The target is the ribosomal silencing factor RsfS from Synergistales.

Target sequence: MTKLSIEHRYQKLVEKLLFKSAEEVTLIDLTHLNAEADVFLIATANSDVHMRTLLNVVEETLDAEGTSYVVEGRNSSLWGLIDTGKLVVHIFSKRGRDFYRIESIWGDAPTTVFAD

Starting minibinder: SAKEVAEIIKEKAEEIEYPRILRIYLKSGDMINELSNILEELGEEISEENRERIRRILEAVEKDLSDEEIKEVKEELISVLEEIINQ

The two are predicted to dock like this:
């Protein structure tokens, strides 16, 4: 129930990322942990330009919804982040995804990988 | 080795200049597992003083820390890792 609700809540955003060719789009449900965010949404880009494209897609979606957010690492070649409080979106390059492996900390959390 | 693991963690932490990204990395399983590995599997390669510093860092990252406290943890982390690398 909670997992289904969370996946449904962010389905539109996941679909937009997949449409823009994001890879390894992964949703991690943090709601049962003592974490500041409820959800991590992680996606991999294949270039710096692609990273910025994915960040822009997320920002445009949040702007259209009227959701407030903060962006970090917009010009990074490794790790960009958009933080809404409850949802944190991580856009990594392939190198950054492999280098940091942030999803490994949440190994027990319900995790969904979306097919592209 | 402890030196090799310390080099990896230091490289990861140094790259992060943004407070939210830093907070997420320092609380991440990747960082915690690598740092714990130094303490639990490679502890004989480092001084007792530096083992205690690592324990304090691991305890600190589990707490709700301010942005200034997160910066202080990063600085202490890099400092202890540099000592391990240069021993």
């Amino acid at each position: 129930m909670t997992k289904l609700s969370i996946e449904h809540r962010y389905q539109k955003l996941v679909e937009k990322l997949l449409f823009k060719s994001a890879e390894e789009v992964t949703l991690i449900d943090l709601t049962h942990l003592n974490a500041e965010a409820d959800v991590f949404l992680i996606a991999t880009a294949n270039s710096d330009v692609h990273m910025r494209t994915l960040l822009n897609v997320v920002e445009e979606t949040l702007d259209a919804e009227g959701t407030s957010y903060v962006v970090e690492g917009r010009n990074s070649s490794l790790w960009g982040l958009i933080d809404t409080g409850k949802l944190v979106v991580h856009i990594f390059s392939k190198r950054g995804r492999d280098f940091y492996r942030i999803e490994s900390i949440w190994g027990d959390a319900p995790t969904t990988v979306f097919a592209d | 080795s402890a030196k090799e693991v310390a080099e990896i963690i230091k490289e990861k932490a140094e790259e992060i200049e943004y407070p939210r990204i830093l907070r997420i990395y320092l609380k991440s399983g990747d960082m915690i597992n690598e740092l714990s590995n130094i303490l639990e599997e490679l502890g004989e390669e480092i001084s007792e003083e530096n083992r205690e510093r690592i324990r304090r860092i691991l305890e600190a990252v589990e707490k709700d820390l301010s942005d200034e406290e997160i910066k202080e943890v990063k600085e202490e982390l890099i400092s202890v890792l540099e000592e391990i690398i240069n021993q």

All structures, and all judgments of whether a swap strengthened, weakened or preserved binding, were computed rather than measured.

## Variant 1: Y18->H/I24->N

The binder swaps Y18->H/I24->N were predicted to be severely damaging. In the starting design, loop residue Y18 lay against the target's E72 and G73, while I24 on helix 2 nestled among its F40, W79 and H90. The variant could not be placed reliably on the target. Both new side chains were more polar and may have packed less well, but neither could be blamed alone. The starting design remained the parent sequence.

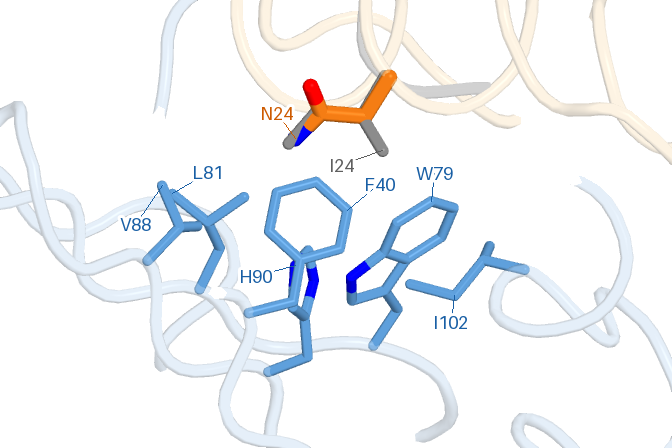
I24->N overlaid on the parent's pose near target F40, W79 and H90, with the old side chain gray, the new one orange and target residues blue. Here and below, any dashes link polar atoms that lie close in one sampled model; the description keeps to bonds found in a majority of the models.

## Variant 2: E15->L/D30->E

E15->L/D30->E was predicted to boost binding. Both original residues had only grazed the target. On binder helix 1, L15 now offered a nonpolar surface to the ring of target F99. On helix 3, the extra methylene of E30 plausibly supplied the reach for its new salt bridge to target R101 and hydrogen bond to S104. Binder N33 also took over from S28 in packing against target I105. Either swap could have driven the gain, and both entered the parent sequence.

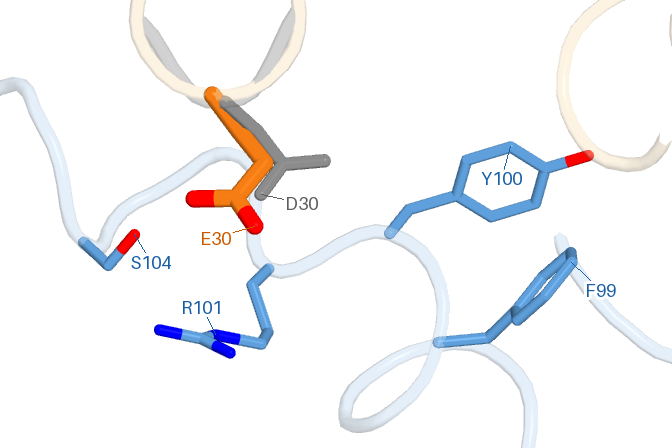
D30->E beside target Y100, R101 and S104.

## Variant 3: K12->R/Y25->L

The pair K12->R/Y25->L was expected to hurt badly. On binder helix 1, R12 preserved the lysine's packing and hydrogen bonds with target F99 and Y100, but brought its positive charge close to target R101. On helix 2, L25 still touched target W79 and Y100, though without an aromatic ring. Binder L15 also lost its contact with F99. Charge repulsion and thinner packing may both have contributed.

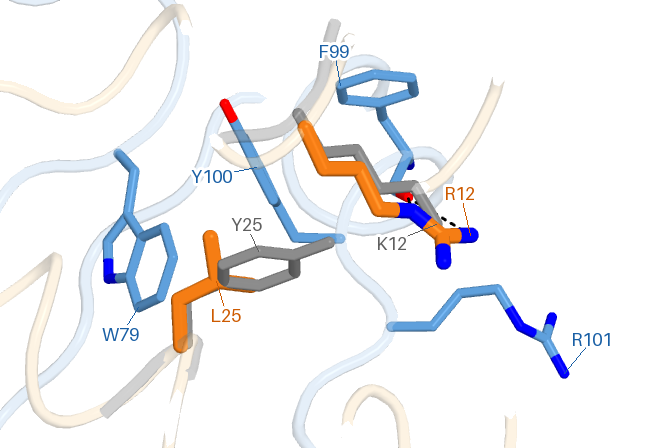
K12->R/Y25->L with target W79, F99, Y100 and R101.

## Variant 4: Y18->Q/S28->Y

Two loop swaps, Y18->Q/S28->Y, were predicted to destabilize the complex greatly. No dependable binding arrangement emerged. Glutamine removed the ring that had rested on target E72 and G73, while tyrosine added bulk where a small serine had just brushed target I105. Lost packing, crowding or both could have been responsible.

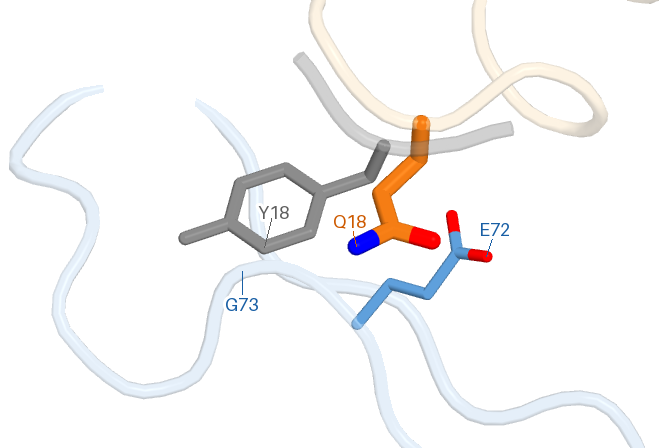
Y18->Q superimposed on the parent's pose beside target E72 and G73.

## Variant 5: I24->F/E30->L

I24->F/E30->L was predicted to diminish binding. Binder F24 kept the isoleucine's contacts with target F40, W79 and H90. L30 leaned on target Y100, but a hydrocarbon side chain could replace neither the salt bridge to R101 nor the hydrogen bond to S104. Elsewhere, binder R20 lost its salt bridge to target E72. These polar losses may have outweighed a new contact between binder L15 and target L78.

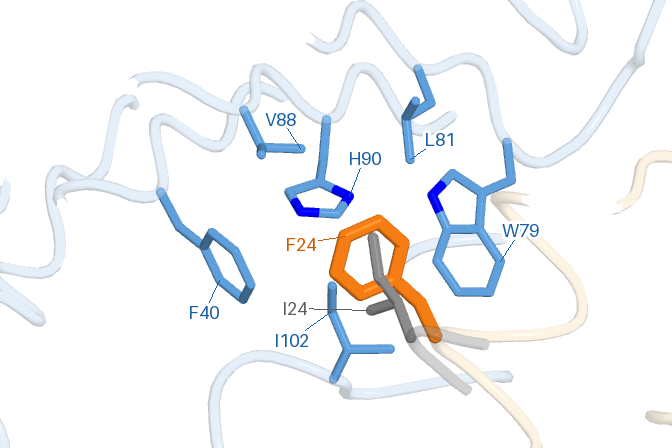
I24->F among target F40, W79 and H90.

## Variant 6: L15->I/I24->L

The swaps L15->I/I24->L were predicted to be strongly deleterious. Binder I15 still met target F99, but L24 retained only F40, letting go of W79 and H90. The salt bridge from binder R20 to target E72 disappeared, as did the contact from binder N33 to target I105. Since leucine and isoleucine are isomers, the result suggested that side-chain branching mattered beyond simple hydrophobicity.

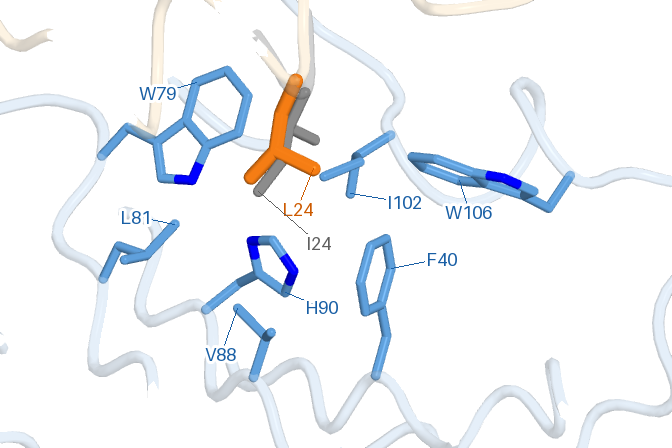
I24->L with target F40, W79, H90 and W106.

## Variant 7: I24->G

On its own, I24->G was predicted to be highly damaging. Glycine removed the binder side chain that had sat against target F40, W79 and H90, and the modelled complex became too uncertain to interpret. An empty space against those rings was one likely cost. Glycine's flexibility may also have loosened helix 2.

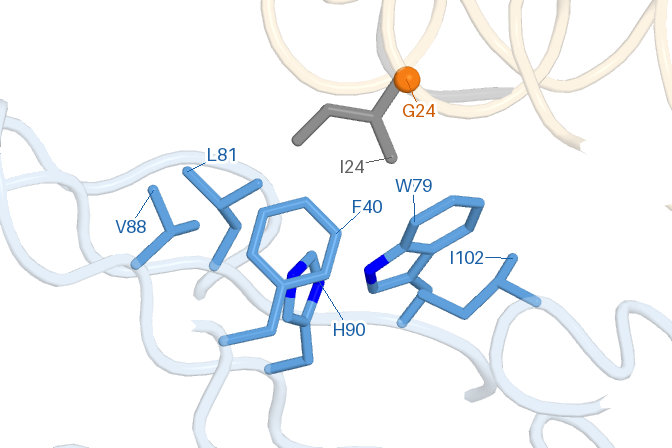
I24->G mapped onto the parent's pose near target F40, W79 and H90.

## Variant 8: Y25->D/E30->F

Y25->D/E30->F was predicted to diminish binding sharply. Binder Y25 had packed against target W79 and Y100, whereas D25 only skimmed I105 and W106. F30 gave up the glutamate's polar bonds and hardly reached target I105. The binder shifted, picking up contacts such as its R23 with target E36 but losing the backbone hydrogen bond from its K12 to target Y100. A charge facing aromatic rings probably fitted poorly, as did a ring in place of a salt-bridging acid.

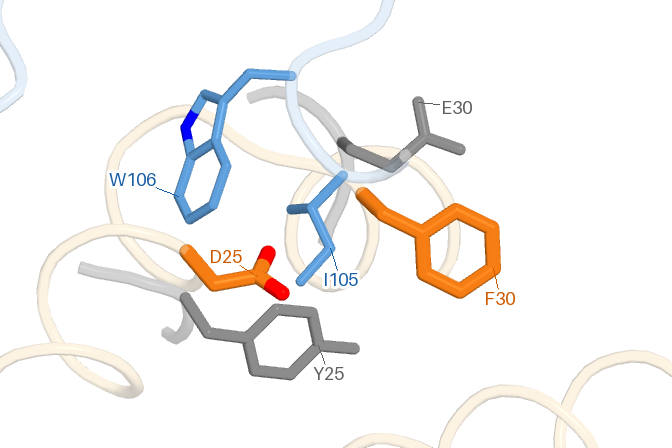
Y25->D/E30->F near target I105 and W106, with the old binder overlaid on the new pose.

## Variant 9: E11->I/I24->M

Together, E11->I/I24->M were expected to hurt a great deal. The binder adopted a different orientation, in which I11 on helix 1 had no lasting partner, although E11 had rested on target F99. M24 kept target F40 but traded W79 and H90 for A37 and W106. Flexible methionine may have anchored helix 2 less precisely, though the rearrangement obscured each swap's role.

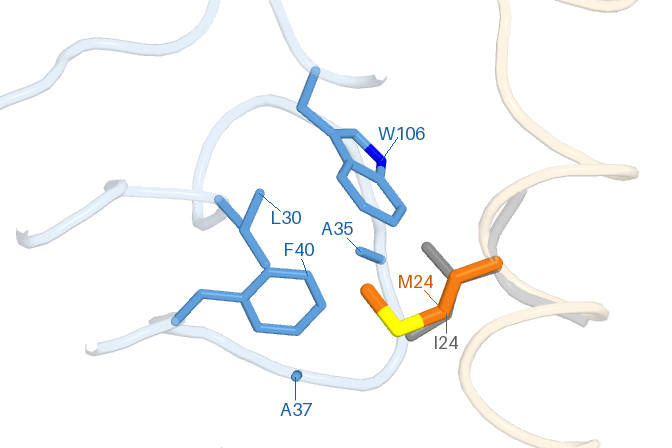
I24->M near target A37, F40 and W106, with the old binder placed on the new pose.

## Variant 10: Y18->I/I24->F

The variant Y18->I/I24->F was predicted to be very deleterious, and it yielded no trustworthy placement on the target. Binder F24 had been able to reach target F40, W79 and H90 in variant 5. That cast suspicion on the loss of the flat Y18 ring from target E72 and G73, without isolating it as the cause.

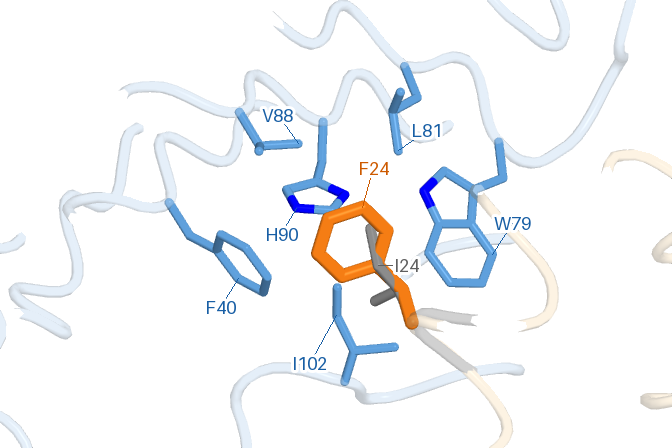
I24->F overlaid on the parent's pose among target F40, W79 and H90.

## Variant 11: K12->P/R51->K

K12->P/R51->K was predicted to destabilize the complex. The binder sat differently, with P12 against target I105 and the lysine's bonds to F99 and Y100 gone. Position 51 on binder helix 4 had no persistent target contact before or after. Proline was the likelier cause, since it lacks a backbone NH and tends to distort helices.

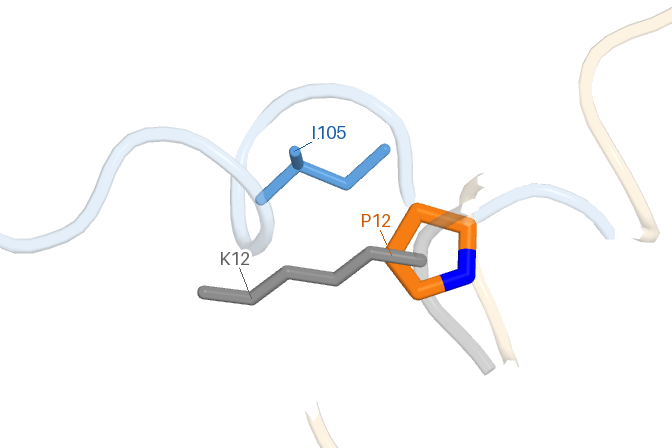
K12->P beside target I105, with the old binder superimposed on the new pose.

## Variant 12: Y18->F/R20->F

Introducing two phenylalanines, Y18->F/R20->F, was predicted to be damaging. Binder F18 still covered target E72 and G73. On helix 2, F20 kept the backbone hydrogen bond to E72 and packed against target E36, L81, D83 and V88, but forfeited the arginine's salt bridges to E72 and D83. A bulky nonpolar ring may have been a poor neighbor for these acidic residues, although the missing Y18 hydroxyl could also have mattered.

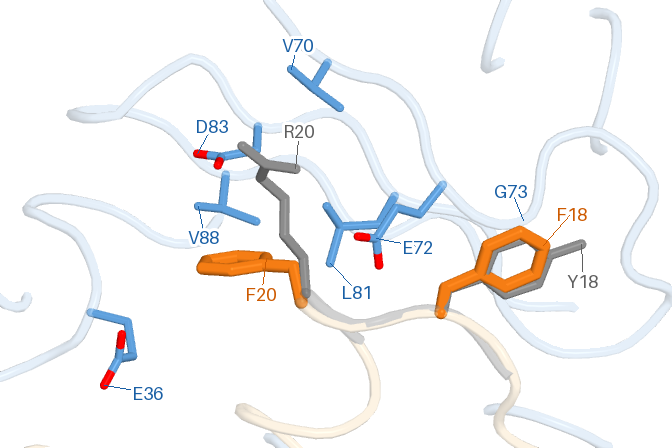
Y18->F/R20->F with target E36, E72, G73, L81 and D83.

## Variant 13: I21->Y

The single swap I21->Y was expected to hurt severely. From binder helix 2, I21 had made a backbone hydrogen bond to target E72 and fitted against E72, W79 and L81. With tyrosine there, no convincing bound structure was found. The longer, rigid side chain probably could not fit while the backbone stayed within bonding distance.

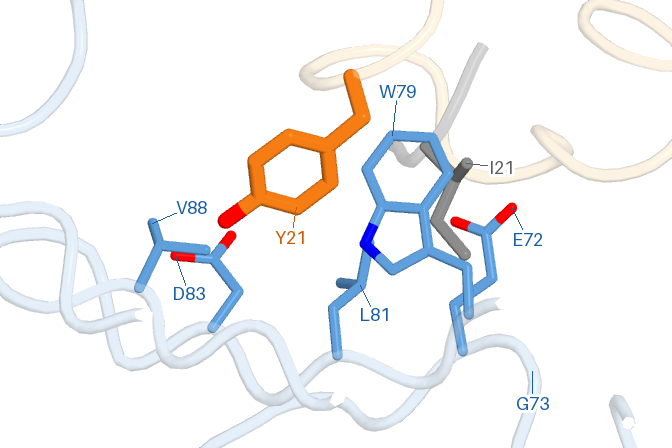
I21->Y near target E72, W79 and L81.

## Variant 14: I21->W/N33->I

I21->W/N33->I was predicted to destabilize the complex profoundly, and the binder's position was left unresolved. Tryptophan put an even larger ring system toward target W79 and L81, consistent with the crowding inferred for tyrosine. Any effect of replacing binder N33, which had touched target I105 from helix 3, could not be separated out.

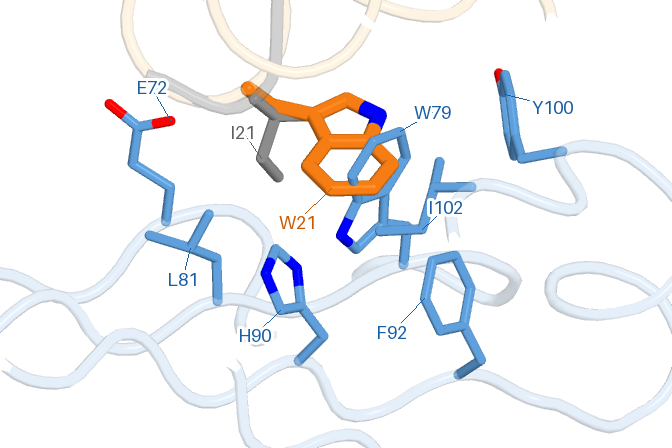
I21->W mapped onto the parent's pose beside target E72, W79 and L81.

## Variant 15: K12->L/Y25->V

The combination K12->L/Y25->V was predicted to diminish binding greatly. Binder L12 no longer engaged the target, and L15 and I16 lost their respective contacts with target F99 and Y100. The smaller V25 still reached target W79 and Y100, while binder I24 exchanged target F40 for I102. This pattern suggested that the lysine had helped hold the end of helix 1 against the target.

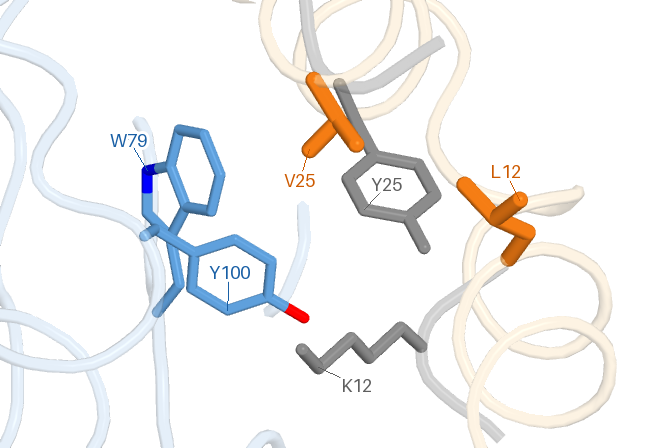
K12->L/Y25->V near target W79 and Y100, with the old binder overlaid on the new pose.

## Variant 16: R20->G/I24->N

Two swaps on helix 2, R20->G/I24->N, were predicted to be advantageous. Binder G20 kept the backbone hydrogen bond to target E72 while shedding the arginine's packing and salt bridges. N24 stayed against target W79 and H90 but lost F40. Binder S28 gained a contact with target I102, and binder P19 lost one with E72.

These contacts did not readily explain the gain, but they implied that the salt bridges were dispensable in this setting. The result also made Y18->H a likelier culprit in variant 1, although I24->N might have depended on its new neighbors. Both swaps joined the parent sequence.

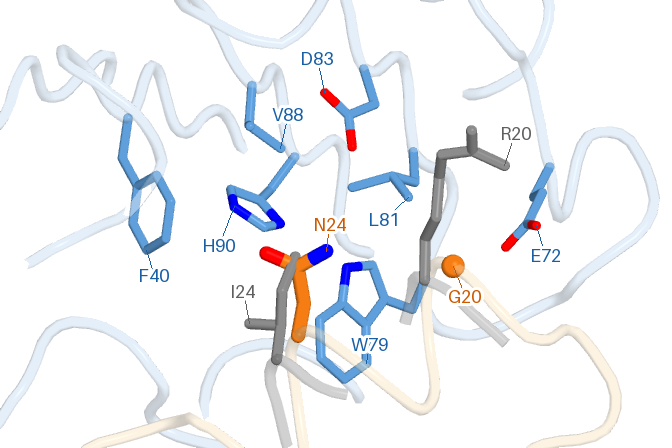
R20->G/I24->N with target F40, E72, W79, D83 and H90.

## Variant 17: N50->T

N50->T was predicted to be beneficial. Neither asparagine nor threonine made a sustained target contact from this site on binder helix 4, so the interface offered no explanation. An indirect effect on the binder's own fold was possible. T50 was carried into the parent sequence.

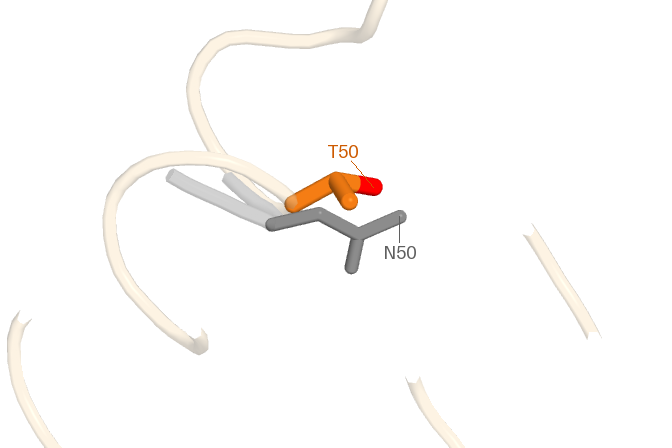
N50->T on the binder, with no target residue near enough to draw.

## Variant 18: Y18->H/N24->I

Y18->H/N24->I was predicted to be strongly damaging. Locally the contacts looked reasonable: binder H18 touched target E72 and hydrogen-bonded to the backbone of G73, while I24 packed against target F40, W79, L81 and H90. Farther away, however, binder E30 lost its packing on target R101 and its hydrogen bond to S104. Those losses only partly accounted for so large a drop. Histidine at 18 had now fared poorly alongside either residue at 24, which again pointed toward a preference for tyrosine. Neither swap was kept.

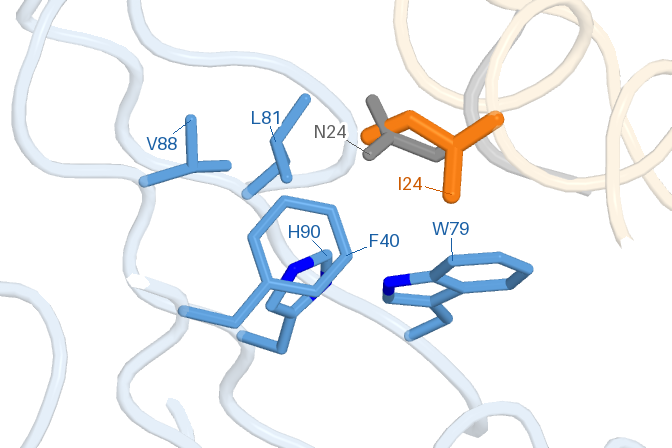
N24->I among target F40, W79, L81 and H90.

## What RsfS wants from a binder

The best design was variant 17, carrying E15->L/R20->G/I24->N/D30->E/N50->T. Together these swaps were predicted to boost binding greatly over the start, and the interface was modelled with confidence.

Final minibinder: SAKEVAEIIKEKAELIEYPGILRNYLKSGEMINELSNILEELGEEISEETRERIRRILEAVEKDLSDEEIKEVKEELISVLEEIINQ

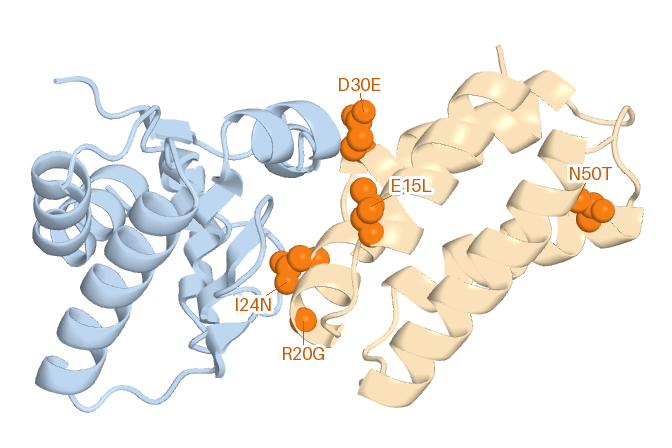
The whole final complex, with the target pale blue, the binder pale orange and side chains that differ from the start as orange spheres.

The predictions favored a close fit between binder helix 2 and the target strands bearing E72, W79, L81 and H90. Binder positions 20 and 21 held E72 through backbone hydrogen bonds, with isoleucine preferred over large aromatics at 21. Position 24 appeared to need a side chain that reached both W79 and H90. Isoleucine served, and asparagine paired with G20 did better. Tyrosines were favored at 18, against target E72 and G73, and at 25, against target W79 and Y100, although neither was ever replaced alone.

Along the target's F99 to S104 stretch, the preferred binder used K12 for packing and hydrogen bonds, supported by E11, L15 and I16 against F99 or Y100. A glutamate at binder position 30 supplied the charge and reach for target R101 and S104. Away from the interface, T50 was favored for reasons the contacts did not reveal.

The predictions argued most directly against a bulky ring at binder position 21 and glycine at 24. Paired swaps also discouraged replacing K12, giving up either tyrosine or making position 30 nonpolar. Extra hydrophobic bulk was no dependable route to better predicted binding, which seemed to rest on side chains of the right shape and intact hydrogen bonds around them.